# Editing a nanobody against acylphosphatase

The starting design is a nanobody, a single antibody domain with the binding loops CDR1, CDR2 and CDR3. It has no well-defined placement on its target, an acylphosphatase from Thermodesulfobacteriota. All structures and binding effects described here are computed, not measured.

Starting nanobody: EVQLVESGGGLVQAGGSLRLSCAASGSISNVYRTGWYRQAPGKQRVVVASIKSSGSTFYSNSVKGRFTISRDNAKNTVYLQMNSLKPEDTAVYYCWLIDKSGKFYWGQGTQVTVSS

Target: MKTVHIIVEGRVQGVFFRDYTQREAERLNLKGWVRNRPEGSVELVASGTVHQLDSLVEWLQTGSPRSVVTALQVEEILPTEKLPRFEIRYKA

Predicted starting complex, target first:
């Protein structure tokens, strides 16, 4: 089990990106969360096997149908919490 | 307004090299980020590489170590040096640019074909 923090840059807000990310993460049996950032990027944390996480990163290079992904920043982190599912979040 | 024109595509043997160029009609220094997409037949488009105005670069895992993105602000041109080419690199390569207002600009694409 491994946890990654990912920043997705590009045209990734207003294109259902978080919804498609949640669907893909659920298909891959990943746990974590996804949220929009104020500066226009999408931020996520995902926990799972190396194979599951590699599959998510592969999908993120394309993203949702109307998105334009221009960069990914992927960093392994220590788990901060255990989540039972992959959820969409808002952060203050 | 910025217009983008790609060049440098073509047919090359596996293991060979190509250098793609993307000439911009506007100033590259007003650019937030520029880079390359590719789309192979029957597949979805994917990001290949990008570079910020700061010089910070991104490479997809499939090209890291083989491809190098660079820019020349004096020539308003972005380059993609592609080394150690493989048949799976065969695709139409599109140059793109995001200006500091957030507007996207796209080139028409250039075909790269890598034969075994």
């Amino acid at each position: 089990m491994k946890t990654v923090h990912i920043i997705v840059e590009g045209r990734v807000q207003g294109v259902f990106f978080r919804d498609y990310t949640q669907r893909e993460a659920e298909r891959l049996n990943l746990k974590g969360w996804v949220r929009n950032r104020p500066e226009g990027s999408v931020e996520l944390v995902a926990s799972g096997t190396v194979h599951q996480l590699d599959s998510l990163v592969e999908w993120l290079q394309t993203g949702s149908p109307r998105s334009v992904v221009t960069a990914l920043q992927v960093e392994e982190i220590l788990p901060t919490e255990k989540l039972p599912r992959f959820e969409i979040r808002y952060k203050a | 307004e910025v217009q983008l024109v790609e060049s440098g595509g073509g047919l090359v043997q596996a293991g060979g090299s190509l250098r793609l160029s993307c000439a911009a009609s506007g100033s590259i220094s007003n650019v937030y980020r520029t880079g390359w997409y590719r789309q192979a037949p029957g597949k979805q488009r994917v990001v290949v590489a990008s570079i910020k105005s700061s010089g910070s670069t991104f490479y997809s895992n499939s090209v890291k170590g083989r491809f190098t993105i660079s820019r020349d602000n004096a020539k308003n041109t972005v380059y993609l040096q592609m080394n150690s080419l493989k048949p799976e690199d065969t695709a139409v390569y599109y140059c793109w640019l995001i200006d500091k207002s957030g507007k996207f600009y796209w080139g028409q694409g250039t075909q790269v074909t890598v034969s075994s």

Residues are numbered sequentially along each chain, not by an antibody scheme. Each round edits the incumbent, the best binder so far.

## Round 1: Ser50 to Gln, Ile98 to Asp, Phe104 to Tyr

Q: With these edits, is the binder predicted to hold onto the target as well as before?

A: No, it is predicted to hold on less well. CDR2 gets a longer polar side chain at 50, while CDR3 gains a charge at 98 and a hydroxyl at 104. Neither design has a reliable placement, so contacts cannot explain the loss.

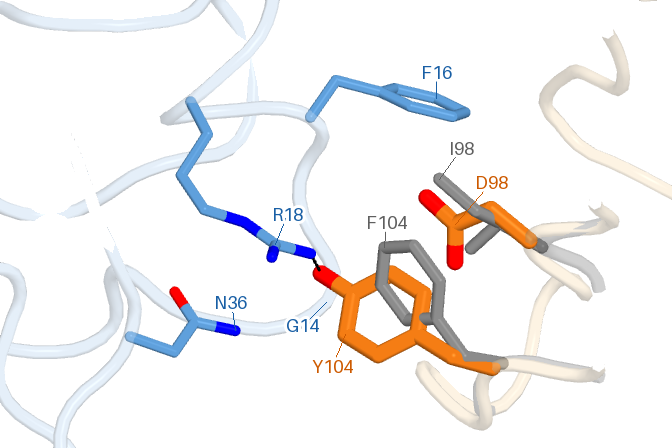
Phe104 to Tyr and Ile98 to Asp (old side chains gray, new orange), with the old binder overlaid on the new pose and target Gly14, Phe16, Arg18 and Asn36 in blue. In every panel, a dashed line is a polar contact in that particular model; the discussion ignores those that don't recur across predictions.

## Round 2: Phe58 to Val

Q: Which label fits the predicted effect of Phe58 to Val: beneficial, detrimental or neutral?

A: Detrimental. An aromatic ring in CDR2 gives way to a small branched side chain. Valine offers less surface for packing, though with the pose unsettled that explanation is only a guess.

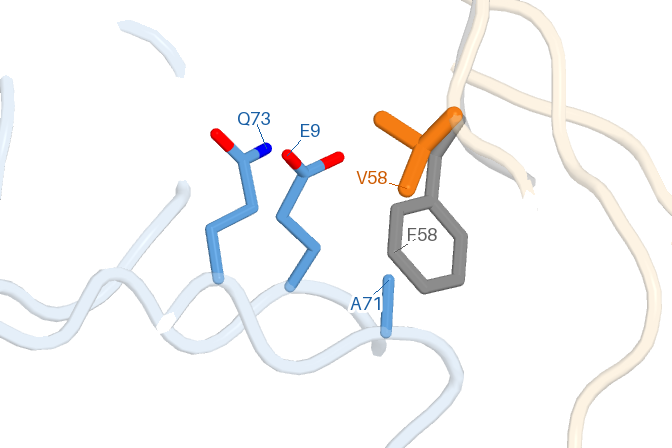
Phe58 to Val, with the old binder overlaid on the new pose beside target Glu9, Ala71 and Gln73.

## Round 3: Lys52 to Asn

Q: What does Lys52 to Asn do to the predicted strength of the complex?

A: It weakens it. A long, positive CDR2 side chain becomes a short, neutral amide, but no dependable contact shows why this matters.

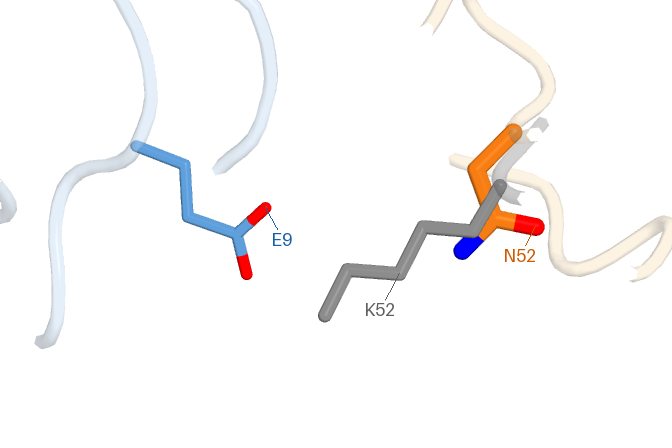
Lys52 to Asn, shown with target Glu9.

## Round 4: Ser50 to His, Phe58 to Trp

Q: Would this pair be expected to make binding worse or better?

A: Worse. Both CDR2 side chains grow bulkier, and the binder still finds no definite position. The effects of the two edits cannot be separated.

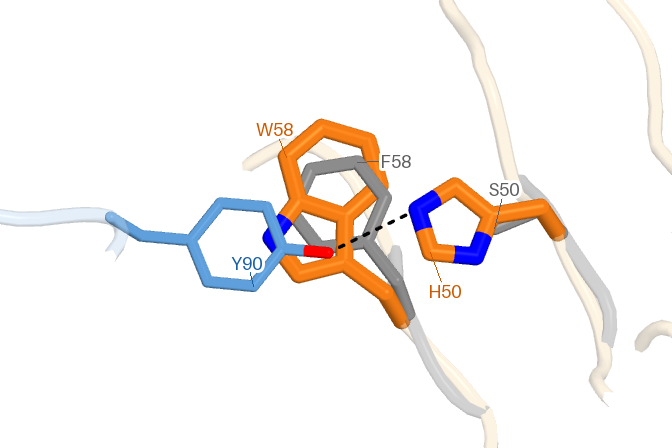
Phe58 to Trp and Ser50 to His, with the old binder overlaid on the new pose beside target Tyr90.

## Round 5: Phe104 to Arg

Q: Is the Phe104 to Arg variant predicted to hold on as well as the incumbent?

A: No, its predicted hold is weaker. A hydrophobic ring in CDR3 becomes a flexible, charged side chain. The placement remains too uncertain to supply a reason.

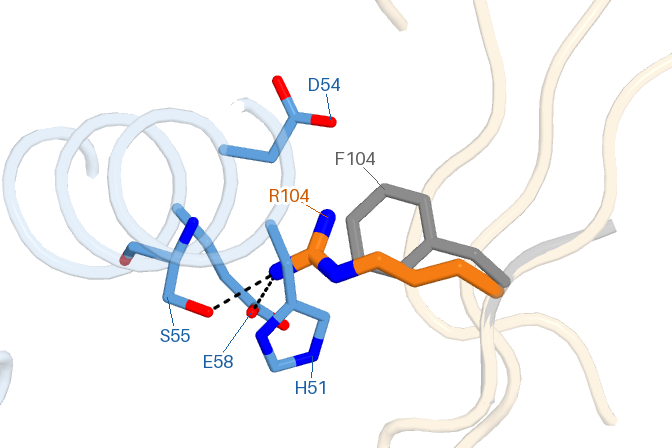
Phe104 to Arg, with the old binder overlaid on the new pose beside target His51, Asp54, Ser55 and Glu58.

## Round 6: Phe58 to Leu, Ile98 to Val, Phe104 to Ser

Q: Is this set predicted to be beneficial, detrimental or neutral?

A: Detrimental. Each edit trims hydrophobic surface from CDR2 or CDR3, although no particular lost contact can be identified.

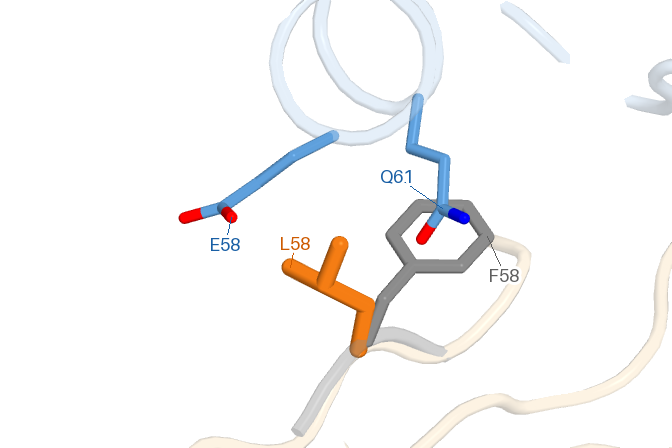
Phe58 to Leu, with the old binder overlaid on the new pose beside target Glu58 and Gln61.

## Round 7: Arg33 to Thr, Phe58 to Gln

Q: What do these edits do to the computed strength of the complex?

A: They weaken it. CDR1 loses a positive charge and CDR2 trades a ring for an amide. With the pose unresolved, either could be responsible.

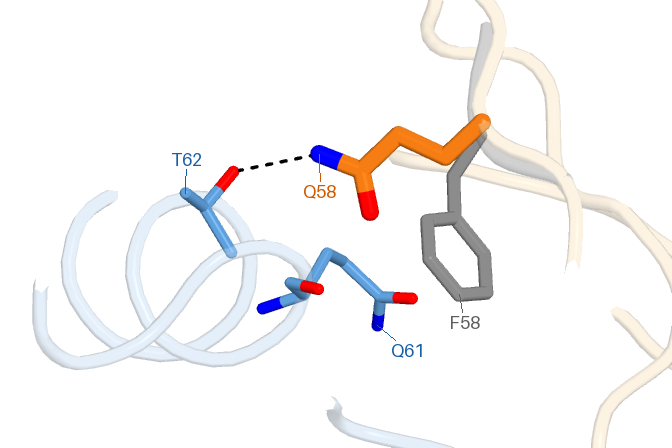
Phe58 to Gln, with the old binder overlaid on the new pose beside target Gln61 and Thr62.

## Round 8: Arg33 to Phe, Ile98 to Leu, Phe104 to Tyr

Q: Would these edits make predicted binding worse or better?

A: Worse. CDR1 swaps a charge for a ring, alongside two conservative edits in CDR3. There is again no trustworthy interface to interpret, and the starting design remains the incumbent.

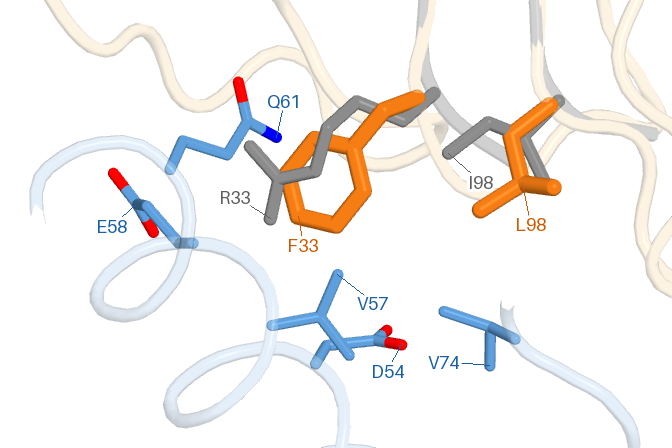
Arg33 to Phe and Ile98 to Leu, with the old binder overlaid on the new pose beside target Asp54, Val57, Glu58, Gln61 and Val74.

## Round 9: Gly102 to Asn

Q: Is the Gly102 to Asn variant expected to hold onto the target as well as before?

A: Yes, the prediction is even better, and this becomes the incumbent. The binder now takes a definite position against the target's strands. Its Arg33 forms a salt bridge with target Glu9, its Phe58 rests on target Ala71 and Leu72, and its Phe104 lies against target Arg11, Val68 and Thr70.

Asn102 itself makes no lasting contact with the target. Replacing flexible glycine may steady CDR3, but that is an inference.

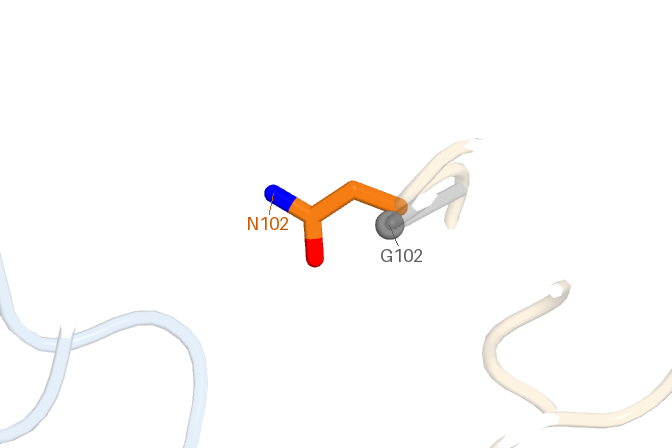
Gly102 to Asn, with no target residue near enough to draw.

## Round 10: Arg33 to Glu, Phe58 to Tyr

Q: Does the prediction make this pair beneficial, detrimental or neutral?

A: Strongly detrimental. The defined pose disappears. Glutamate at 33 would face target Glu9, plausibly turning a salt bridge into repulsion. Tyrosine also adds a hydroxyl to the ring that lay on target Ala71 and Leu72, so the blame may be shared.

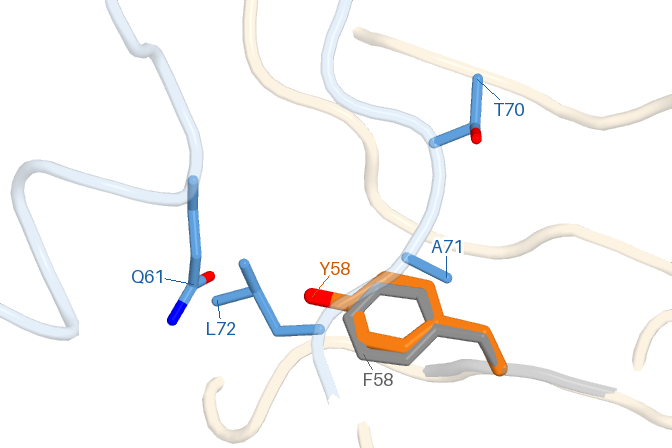
Phe58 to Tyr, with the variant overlaid on the earlier pose beside target Gln61, Thr70, Ala71 and Leu72.

## Round 11: Arg33 to Asn, Phe58 to Ile, Phe104 to Met

Q: What does this set do to the modelled strength of the complex?

A: It weakens it greatly, and the placement becomes uncertain. The binder gives up the charge that paired with target Glu9 and the rings that covered the target's strands. Disturbing all three loops at once may be too much, but no edit can be singled out.

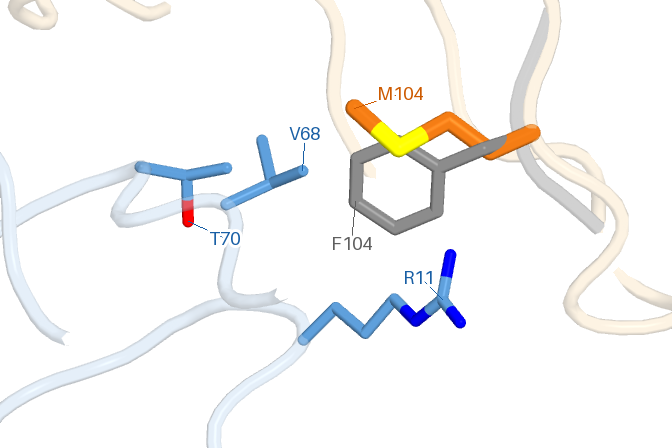
Phe104 to Met, with the variant overlaid on the earlier pose beside target Arg11, Val68 and Thr70.

## Round 12: Phe58 to Trp, Lys103 to Asp, Phe104 to Val

Q: Would these edits be expected to make binding worse or better?

A: Far better, and all three pass into the incumbent. Trp58 keeps the packing against target Ala71 and Leu72 and adds a hydrogen bond to the latter's backbone. Tryptophan's ring has an NH donor that phenylalanine lacks, which may suit this strand.

In CDR3, Val104 still meets target Arg11 and Val68 but leaves Thr70, and position 103 has no stable target contact before or after. Binder Arg33 gains a hydrogen bond to target Thr70, and binder Asn102 now leans on target Arg11. The credit belongs to the set as a whole.

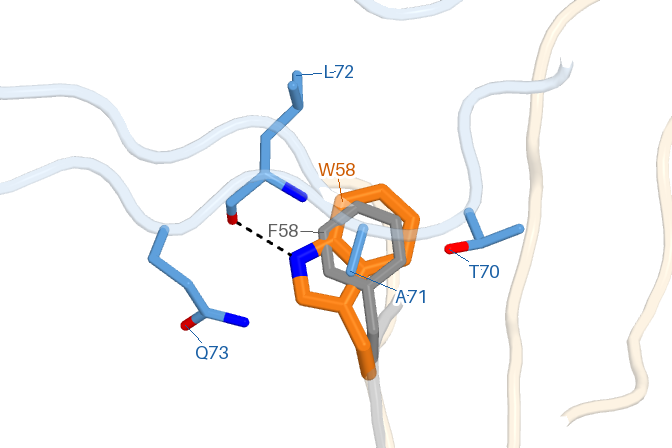
Phe58 to Trp, shown with target Thr70, Ala71, Leu72 and Gln73.

## Round 13: Tyr32 to Lys, Ile98 to Leu

Q: Is this variant predicted to hold on as well as the incumbent?

A: Yes, its predicted hold is even better, so both edits are kept. Ile98 only grazed target Val68 and Thr70, whereas Leu98 settles against target Gly10. Leucine branches farther from its backbone, which may help it reach a residue with no side chain.

Position 32 in CDR1 makes no consistent contact either way, though it could help indirectly. The gain comes despite binder Arg33 losing its hydrogen bond to target Thr70 and binder Lys52 losing a salt bridge to target Glu9.

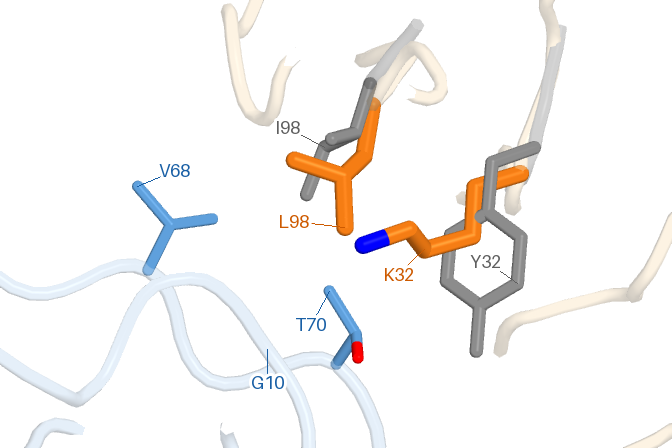
Ile98 to Leu and Tyr32 to Lys, shown with target Gly10, Val68 and Thr70.

## Round 14: Arg33 to Ser, Val104 to Leu

Q: Is the computed effect of this pair beneficial, detrimental or neutral?

A: Detrimental. Arg33 paired with target Glu9 and lay along Thr70, while serine merely brushes Thr70. Binder Lys52 takes over the salt bridge, and Leu104 touches target Arg11 and Val68 just as valine did. The contacts leave open whether the smaller serine or the larger leucine causes the loss.

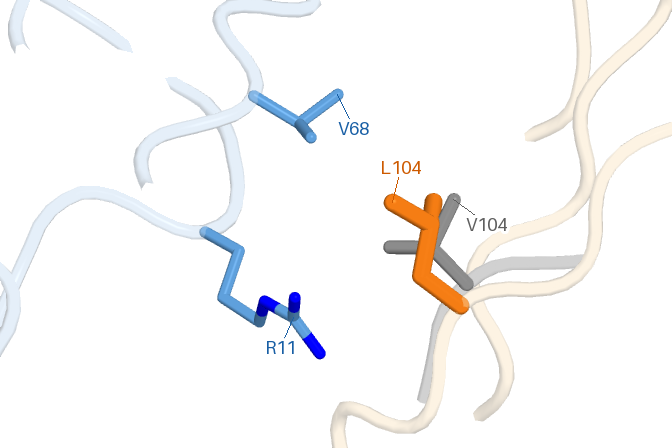
Val104 to Leu, shown with target Arg11 and Val68.

## Round 15: Lys52 to Arg, Leu98 to Arg

Q: What do these arginines do to the predicted strength of the complex?

A: They weaken it sharply, leaving no reliable pose. Position 52 only skimmed target Glu9 and keeps its charge. Arg98 is the likelier cause, since it would put a bulky positive group against target Gly10, next to Arg11, but it is not tested alone.

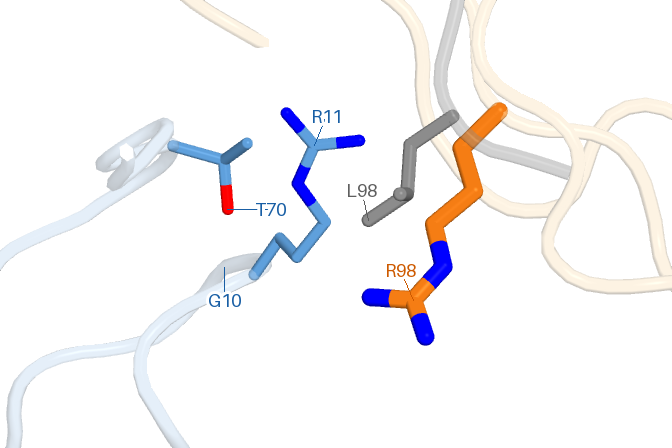
Leu98 to Arg, with the variant overlaid on the earlier pose beside target Gly10, Arg11 and Thr70.

## Round 16: Ser50 to Asn

Q: Would Ser50 to Asn make modelled binding worse or better?

A: Far worse. Ser50 in CDR2 hydrogen-bonds to the backbone of target Thr70, and with asparagine the binder loses its settled position. An amide can form hydrogen bonds too, so size or geometry is probably the problem. The larger glutamine and histidine also appeared here in losing variants, though alongside other edits.

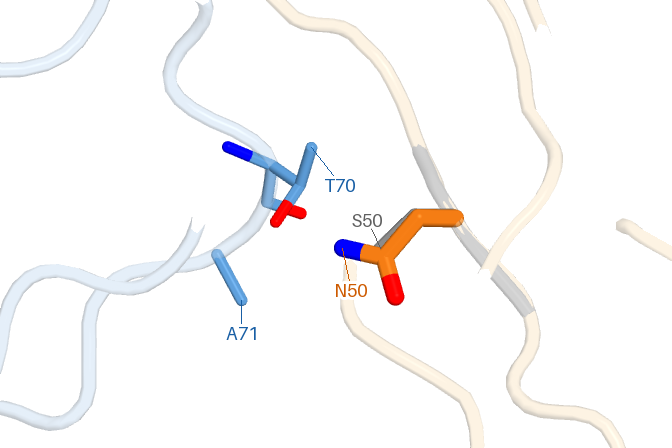
Ser50 to Asn, with the variant overlaid on the earlier pose beside target Thr70 and Ala71.

## Round 17: Arg33 to Gly

Q: Is the Arg33 to Gly variant predicted to hold on as well as before?

A: Yes, about as well, and the incumbent stays. Glycine gives up the salt bridge with target Glu9 and the packing against Thr70. Binder Lys52 pairs with Glu9 instead, which may compensate. Losing Arg33 is therefore unlikely to explain round 14 by itself.

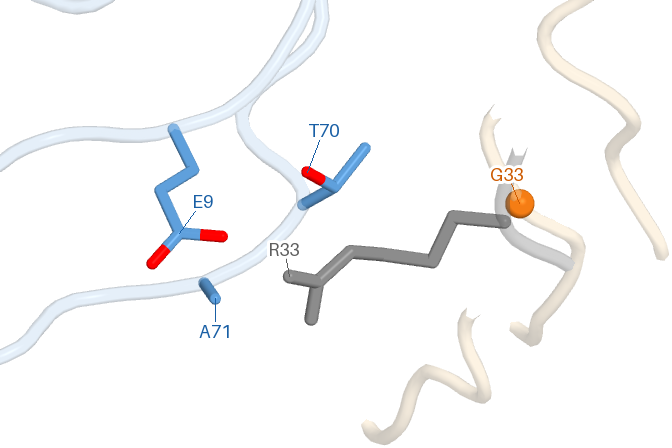
Arg33 to Gly, shown with target Glu9, Thr70 and Ala71.

## Round 18: Leu98 to Met

Q: Which label does the prediction give Leu98 to Met: beneficial, detrimental or neutral?

A: Neutral, so leucine stays. Methionine keeps the contact with target Gly10 and extends to Arg11, Val68 and Thr70. Binder Arg33 regains its hydrogen bond to target Thr70, but binder Val104 parts from target Arg11. Either hydrophobic side chain seems to fit, and the wider reach brings no clear gain.

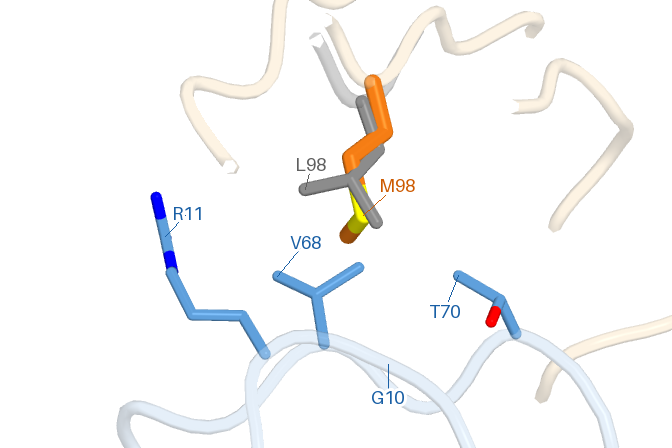
Leu98 to Met, shown with target Gly10, Arg11, Val68 and Thr70.

## Round 19: Arg33 to Asn, Trp58 to Tyr

Q: What does this pair do to the expected strength of the complex?

A: It weakens it. Tyr58 still covers target Ala71 and Leu72 but lacks the backbone hydrogen bond. Asn33 hydrogen-bonds to target Thr70, leaving the salt bridge with target Glu9 to binder Lys52. Since position 33 tolerates glycine, losing tryptophan is the more plausible cause, though this round does not isolate it.

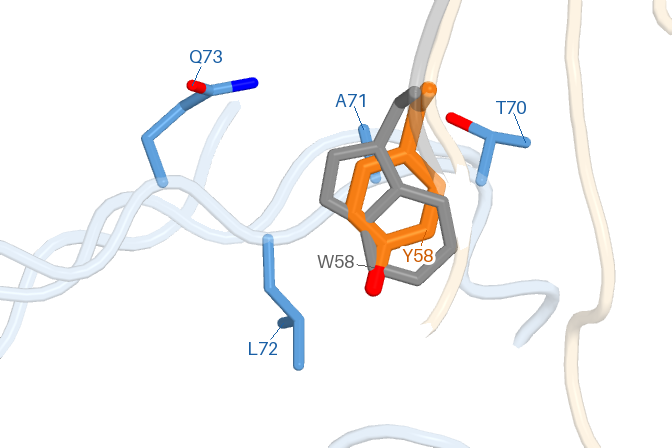
Trp58 to Tyr, shown with target Thr70, Ala71, Leu72 and Gln73.

## The resulting design

The best design is the incumbent from round 13, predicted to bind far better than the start. It carries Tyr32 to Lys, Phe58 to Trp, Ile98 to Leu, Gly102 to Asn, Lys103 to Asp and Phe104 to Val.

Final nanobody: EVQLVESGGGLVQAGGSLRLSCAASGSISNVKRTGWYRQAPGKQRVVVASIKSSGSTWYSNSVKGRFTISRDNAKNTVYLQMNSLKPEDTAVYYCWLLDKSNDVYWGQGTQVTVSS

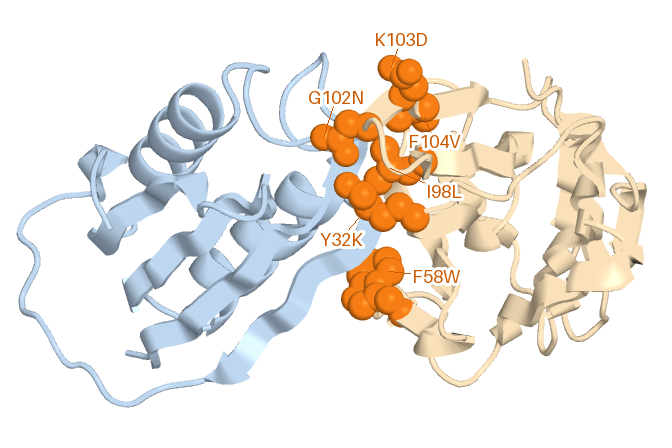
The whole final complex, with the target pale blue, the binder pale orange and the side chains that differ from the start as orange spheres.

## What this target wants from a binder

The predictions favor covering the target's strands at Glu9 to Arg11 and Val68 to Leu72, combining hydrophobic packing with hydrogen bonds to the target's backbone. In CDR2, that means a small serine at 50 for target Thr70 and a tryptophan at 58 for target Ala71 and Leu72.

In CDR3, they favor leucine or methionine at 98 against target Gly10, and asparagine over glycine at 102. Binder Val104 offers a compact hydrophobic group to target Arg11 and Val68, while binder Trp96 rests on target Thr70. A positive partner for target Glu9 can apparently come from binder Arg33 or Lys52.

The framework, untested by these edits, also carries much of this confidently modelled interface. Binder Tyr37 and Trp106 meet target Val68, and Tyr37 bonds to the backbone of target Val69. Binder Gln44 to Val47 run along the target's helix at Gln61 and Thr62, with binder Arg45 bonding to the target's loop backbone at Pro65 and Ser67.

The predictions argue most directly against enlarging binder Ser50. On evidence from combined edits, they also discourage a negative charge at 33, either charge at 98, and replacing Trp58 with a smaller side chain.